Student: The target is bacterial N-acylneuraminate cytidylyltransferase/CMP-N,N'-diacetyllegionaminic acid synthase, possibly just one domain: MIDGRRVLAIVPARKGSKGLPLKNVRPLAGKPLLAWPIAAARASSHVDRVIISTDDQGFADIAVAHGAEAPFLRPAELASDTAPSIGFILHAVDTLAEAGDVYEYVVLLEPTSPLTEGADVDAALEQLIASGADAIVGVTALETNHPAYAVRMRSDGVIDPLQPGGFAAMPRRQDLEPVFGLDGSLYISTVEALRREQGFCHAGTLGYRTARHKAHEVDDLVDFLCIEAIAAHLDTIRQEESRTSPSGAR

The starting nanobody, numbered sequentially, is: QVQLVESGGGPVEAGGSLRLSCAASGRTDDIHAMAWFRQAPGKEREFLSVLLELLNLPSIADSVKGRFTMSRDPAKITVYLQMNGLKPEDTAVYYCAATTRSSLSLTPYEDRYDDWGQGTQVTVSS

In silico complex, binder last:
């Protein structure tokens, strides 16, 4: 609960992963991948309830063992042509509301962004309330992937800058304007705005700046190996970030 | 597992407009993004646009920006490509594609898309 309003966290986990088979239950540092966002939601001071949204009873059982609730399985009809791709979120909210359990905020934490923490959820919710905005999504600063350095490649292998002005116009790294990318680390909206906008991004959506090491998503084995390496060194990384980039400075 | 059906193609005069539709069915709750591509005769498949479903956030390739827009039906798993100011160079087969890969680092590369429609022909006459 925050400012007298109830907060629902949803962890989506489907069985049919194409890039990495069964990735949602693959162990990351001794825990199933889907257990990481559950732990983050449970560590939040503001989240009232954490539910799993899955079509698989096995995934539901694993999620419950890790402290989520599974009040229903995702109906097969939601995989049909009757709802937009956020339909599982609105179905979860509506099903709980029919049982008398009403929420004003939804927090979506995907297992594919396993390094998001409860402190990030709390900070994002507090920023959302303080601003009066309807939605906030995770963003990370772009460095080596800054758009000023993007190129197109022709079929003959010749490259062209994405930005106007050719290679001579490319700025030095120290002269770049700050740019941020959507990183999938968290999505938060009022239920009202989610119904109206049918998505988390619209005019007035805020960015929650996540720490660089948390902005990794899992689609394939390479992604998973990168996140394993980060997960093995979280204490060291947190200490280093506290010395060089104090919380709330940027 | 996802079936995609394009419609709205056909002949059109230069300077005209068409609206393409792509209806998705099957396991559509798994769709992270939907995209439009086109293939002119003798050419490689060209990326046109993508919509990130959770965000309801469309993006358009620079080559058609200002003329083409992508949108979603707010009540259905259907995406549209509105094509204005059509030119003979826009003559191609237009394909709808979908991916269940969750990465927001979506790329214009066709190998990132798992499910494809059969295509709809657009023919722009001078």

Every structure and binding outcome here comes from a model rather than a measurement.

Does the binder change L54→I improve or worsen predicted binding?

Tutor: It worsens it greatly. In CDR2, L54 rests against target L108 and shares a backbone hydrogen bond with F200. Isoleucine branches closer to the backbone and may fit this arrangement poorly, but the variant has no reliable placement to inspect. The start remains our reference.

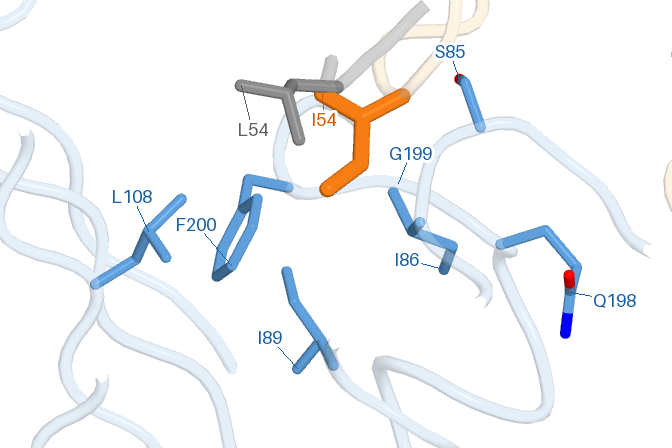
L54→I overlaid on the reference pose near L108 and F200, with the old side chain gray, the new orange and target residues blue. Only one of the repeated predictions is pictured each time, with dashes for its possible hydrogen bonds; a bond that most other predictions lack is treated as absent in the text.

Student: Is a design with T28→S, L55→Y and S102→D predicted to bind better?

Tutor: No, far worse, with no dependable pose. T28 hydrogen-bonds to target A79's backbone, L55 lies against target Y187 and C201, and S102 hydrogen-bonds to target D219. Tyrosine might crowd its site and aspartate might repel D219, but neither is tested alone.

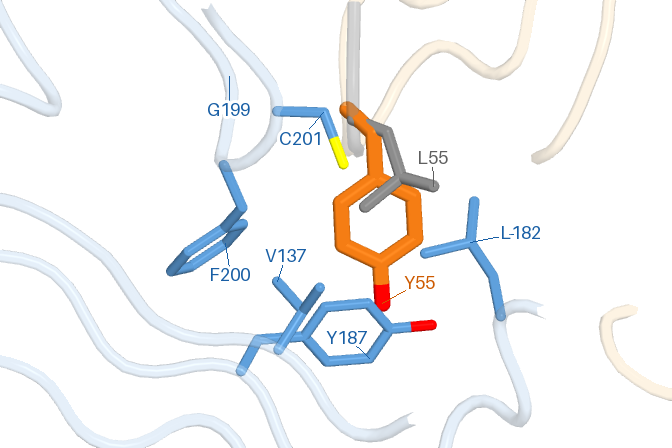
L55→Y overlaid on the reference pose near Y187 and C201.

Student: Does D29→F reduce predicted binding?

Tutor: No, binding holds. CDR1's D29 forms a salt bridge with target R74 and touches L78. Phenylalanine instead leans on R74 and F88, perhaps making up for the lost charge pair. The reference stays.

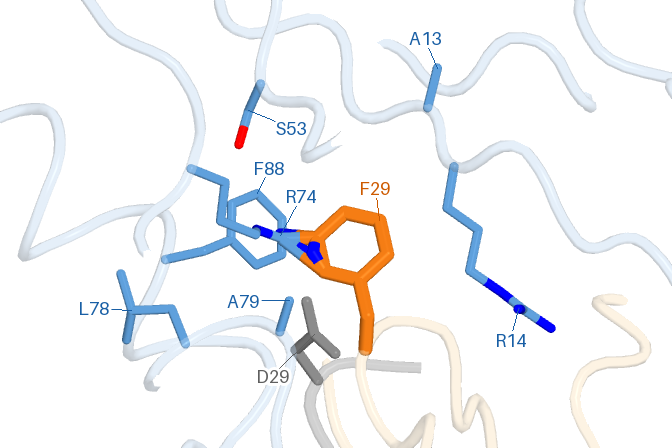
D29→F with target R74, L78 and F88.

Student: Evaluate the effect of S103→D on affinity.

Tutor: Predicted affinity falls sharply, and the binder cannot be placed reliably. CDR3's S103 sits against target D219, hydrogen-bonding to it through the binder's backbone. Adding negative charge beside this acidic stretch probably causes repulsion.

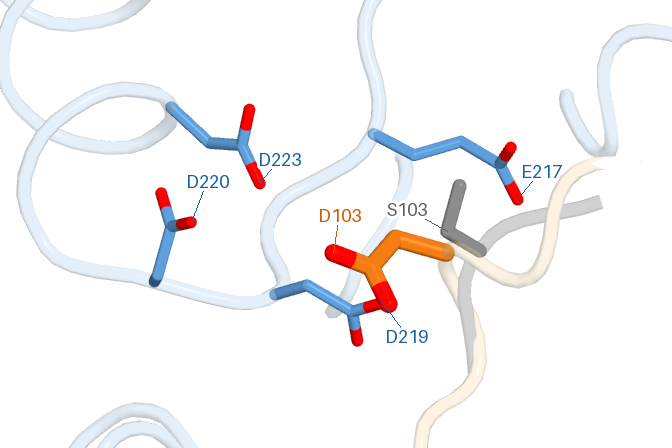
S103→D overlaid on the reference pose near E217, D219 and D220.

Student: Would swapping the reference for R101→H improve our hit?

Tutor: No, it is predicted to be a lateral move. R101 in CDR3 only grazes target D219. Histidine makes fuller contact there without apparent benefit, so we keep arginine.

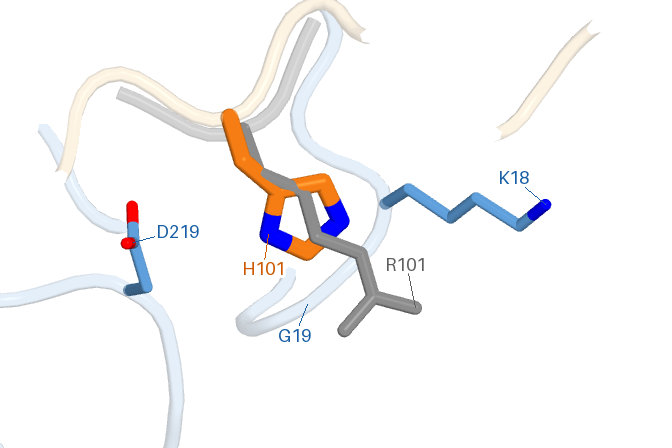
R101→H with target K18, G19 and D219.

Student: Should a design with D29→G, L54→T and T100→S bind worse than the reference?

Tutor: Yes, it is expected to be much worse, and no credible pose emerges. The changes remove the salt bridge to target R74, put a smaller polar group by target L108, and trim a residue touching target R14.

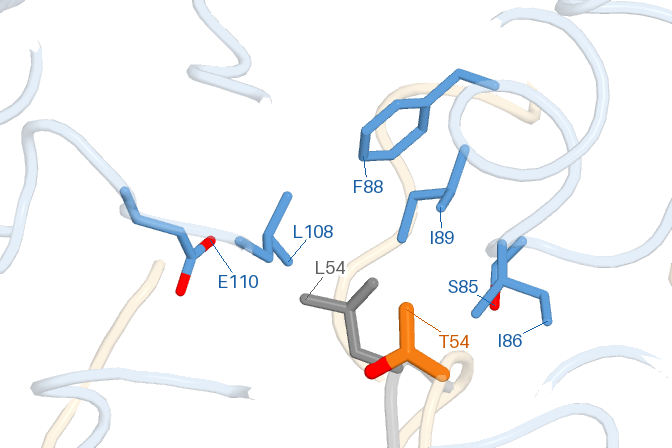
L54→T overlaid on the reference pose near I86, I89 and L108.

Student: Does D29→G alone improve or worsen binding?

Tutor: Neither; the prediction looks neutral. Glycine only skims target R74 and L78, and binder S103 loses its backbone bond to D219, while binder S25 and T28 gain contact with target D81. The salt bridge seems dispensable, which points suspicion for the previous loss toward L54→T, T100→S or the combination. The reference is unchanged.

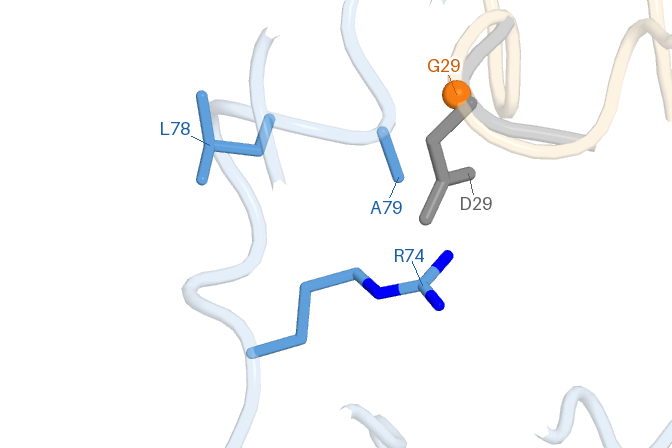
D29→G with target R74, L78 and A79.

Student: Is G26→S with D29→P and S102→Y predicted to be the better binder?

Tutor: No, it is predicted far worse, with its placement unresolved. G26 lies loosely by target A79 and S80, and S102 sits against target T112 and D219. Replacing glycine and adding proline could distort CDR1, or tyrosine could be too bulky; we cannot tell which.

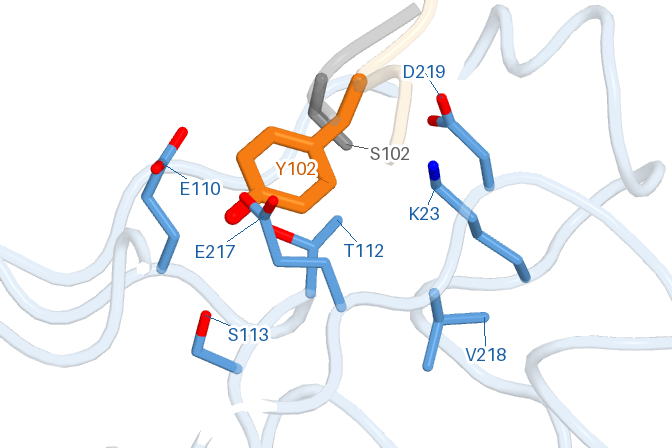
S102→Y overlaid on the reference pose near T112 and D219.

Student: Do E53→N, N56→S and D115→Y together reduce binding?

Tutor: Yes, the predicted drop is large, leaving no trustworthy pose. In the reference, E53 hydrogen-bonds to target S85, N56 bonds to target E197's backbone, and D115 pairs with target K18. Disturbing these polar links together may be too much.

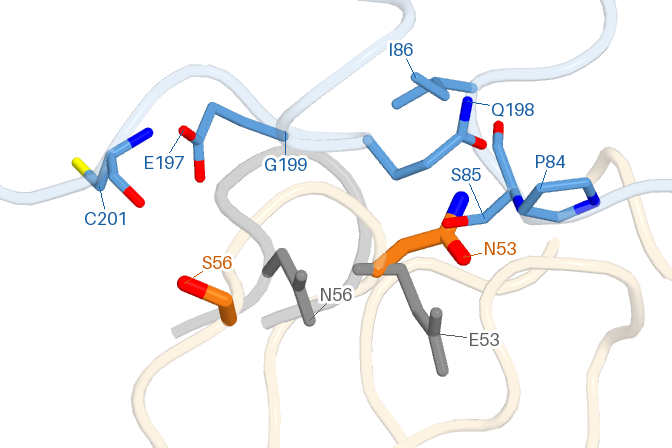
E53→N and N56→S overlaid on the reference pose near S85 and E197.

Student: How do D29→F, T100→I and S103→D affect affinity?

Tutor: Computed affinity decreases steeply, without a settled pose. D29→F is tolerated alone, whereas S103→D, beside target D219, is damaging alone and could account for this. The effect of isoleucine next to target R14 stays unknown.

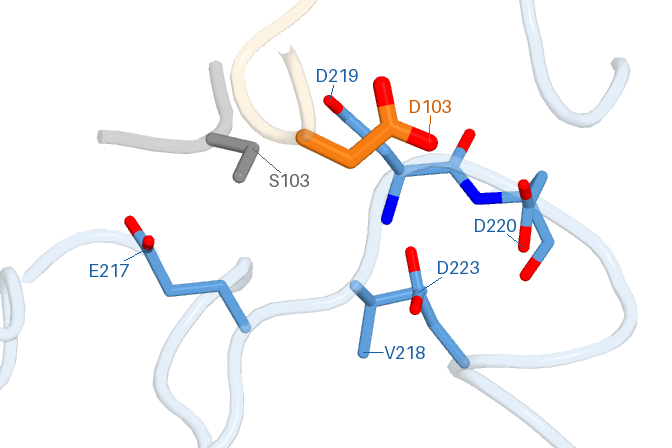
S103→D overlaid on the reference pose near E217, D219 and D223.

Student: Would swapping in H32→R improve our hit?

Tutor: Yes, a predicted improvement. CDR1's H32 has no consistent contact with the target, while the longer, positively charged arginine reaches target E110 and forms a salt bridge. That likely explains the gain, and this design becomes the reference.

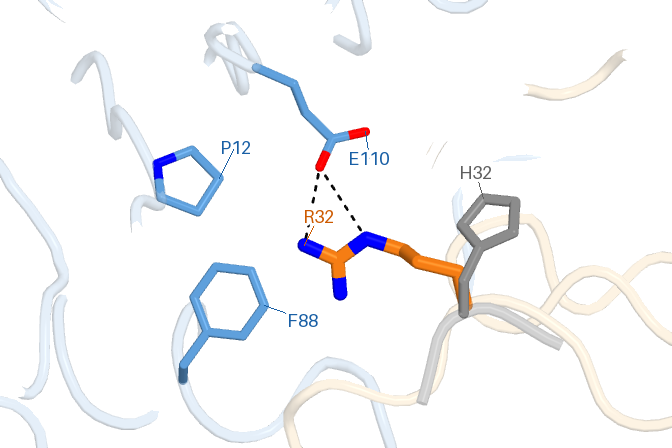
H32→R with target P12, F88 and E110.

Student: Should R32→A, E53→I and L104→T bind worse than this reference?

Tutor: Yes, the prediction is worse. Alanine gives up the bridge to target E110, a plausible cause. Isoleucine touches target S85 as glutamate does, and threonine keeps leucine's contacts with target L182, D183 and G184 while hydrogen-bonding to E217. Binder S103 also loses its backbone bond to D219, so the blame may be shared.

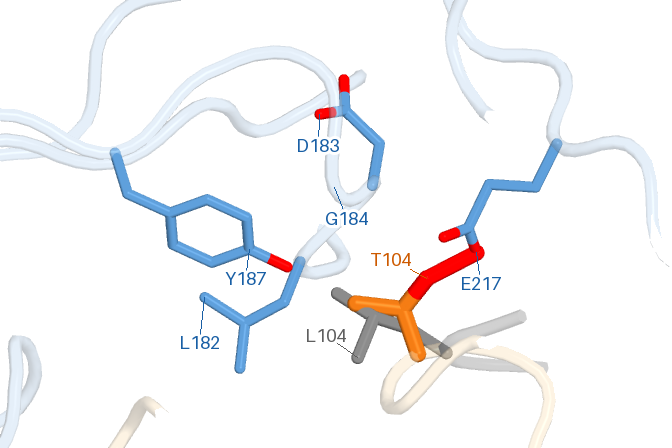
L104→T with target L182, D183, G184 and E217.

Student: Does R112→Y improve or worsen binding?

Tutor: Neither, according to the model. Both side chains at this CDR3 position merely brush target D219. Binder L104 loses its contact with G184 and its backbone bond to E217, at no evident cost. We keep R112.

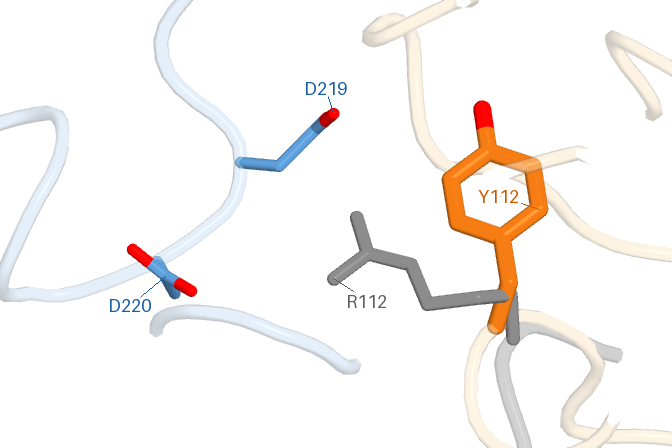
R112→Y with target D219 and D220.

Student: Is D29→F with E53→F and L106→R predicted to bind better?

Tutor: Yes, predicted better, and all these changes enter the reference. F29 trades the salt bridge for broad contact along the target loop from R74 to L78. Position 53 shifts from target S85 to P84, whose ring suits an aromatic partner. Neither residue at 106 touches the target steadily.

The gain comes despite binder D30 nearing the like-charged target D55, and binder R72 and S102 losing bonds to Q198 and D219. Added nonpolar contact may be responsible, but D29→F alone is neutral in the starting design, and no single change can take credit.

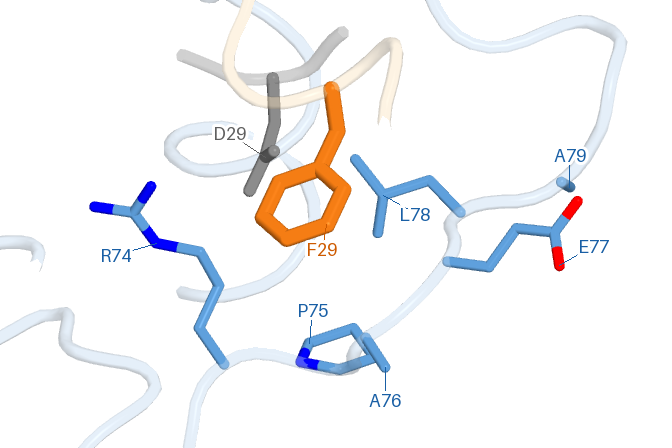
D29→F with the target loop from R74 to A79.

Student: Do G26→D, R32→Q and L104→G reduce binding?

Tutor: Yes, predicted binding falls. Position 26 loses its faint contact with target E77, neutral glutamine cannot keep the salt bridge to target E110, and glycine abandons leucine's contacts with target L182, D183 and E217. The latter losses seem likelier causes, and new contacts from binder F29 to F88 and R72 to Q198 evidently do not compensate.

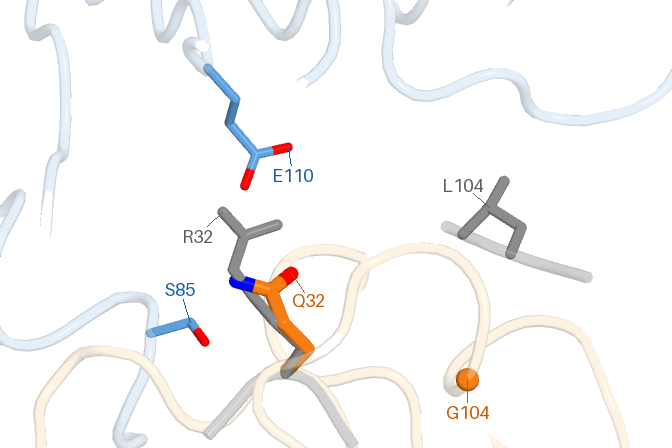
L104→G and R32→Q, with the old binder overlaid on the new pose, and target S85 and E110.

Student: Evaluate D30→T, F53→Y and S103→Y.

Tutor: Modelled affinity drops heavily, and no convincing pose remains. In the reference, D30 pairs with target R74, F53 rests on target P84, and S103 hydrogen-bonds to target D219. Losing the charge or crowding either site could be responsible.

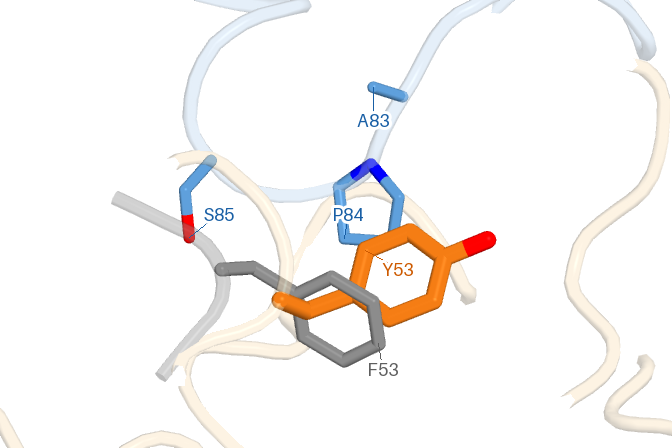
F53→Y overlaid on the reference pose near A83, P84 and S85.

Student: Would putting L54→I into the current reference improve our hit?

Tutor: No, the prediction is about level, so leucine stays. Isoleucine keeps target L108, Y187 and the backbone bond to F200, exchanging S85 for I86 and F88. Binder R72 regains its bond to Q198, while I31 and F53 lose their links to S85 and P84. The same change is very damaging in the starting design, so tolerance seems to depend on the rest of the binder; the contacts do not show why.

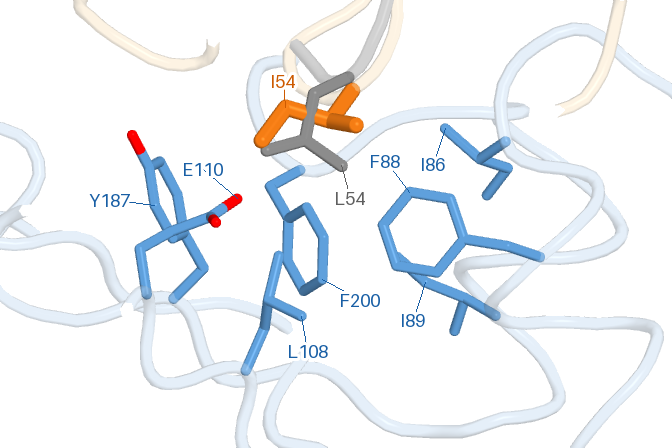
L54→I with target I86, F88, L108, Y187 and F200.

Student: Which design comes out best overall?

Tutor: The one carrying D29→F, H32→R, E53→F and L106→R. It is predicted to bind better than the start, with moderate confidence in its interface: QVQLVESGGGPVEAGGSLRLSCAASGRTFDIRAMAWFRQAPGKEREFLSVLLFLLNLPSIADSVKGRFTMSRDPAKITVYLQMNGLKPEDTAVYYCAATTRSSLSRTPYEDRYDDWGQGTQVTVSS

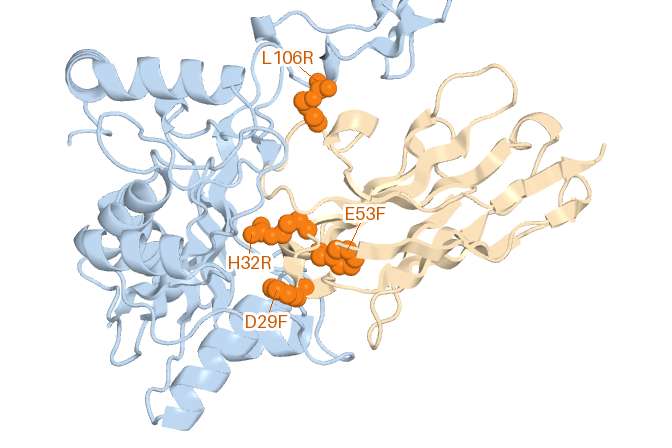
The final complex, with the target pale blue, the binder pale orange and side chains that differ from the start as orange spheres.

Student: So what does this target want from a binder?

Tutor: The predictions most clearly favor arginine at binder position 32, reaching target E110. They also favor keeping the leucines at 54 and 55, which lie against target L108, Y187, F200 and C201 and form backbone bonds there, and L104 beside target L182. Small, uncharged serines at 102 and 103 suit the region around target T112, E217 and D219. Phenylalanines at 29 and 53, by the target's R74 loop and P84, are favored as a package with R106, although position 29 also accepts aspartate or glycine in the starting design.

The predictions argue against negative charge at 103, and suggest caution with branching near the backbone at 54. Designs that remove R32 or put tyrosine at 55, 102 or 103 also fare worse, though always with other changes alongside, so those warnings are less certain.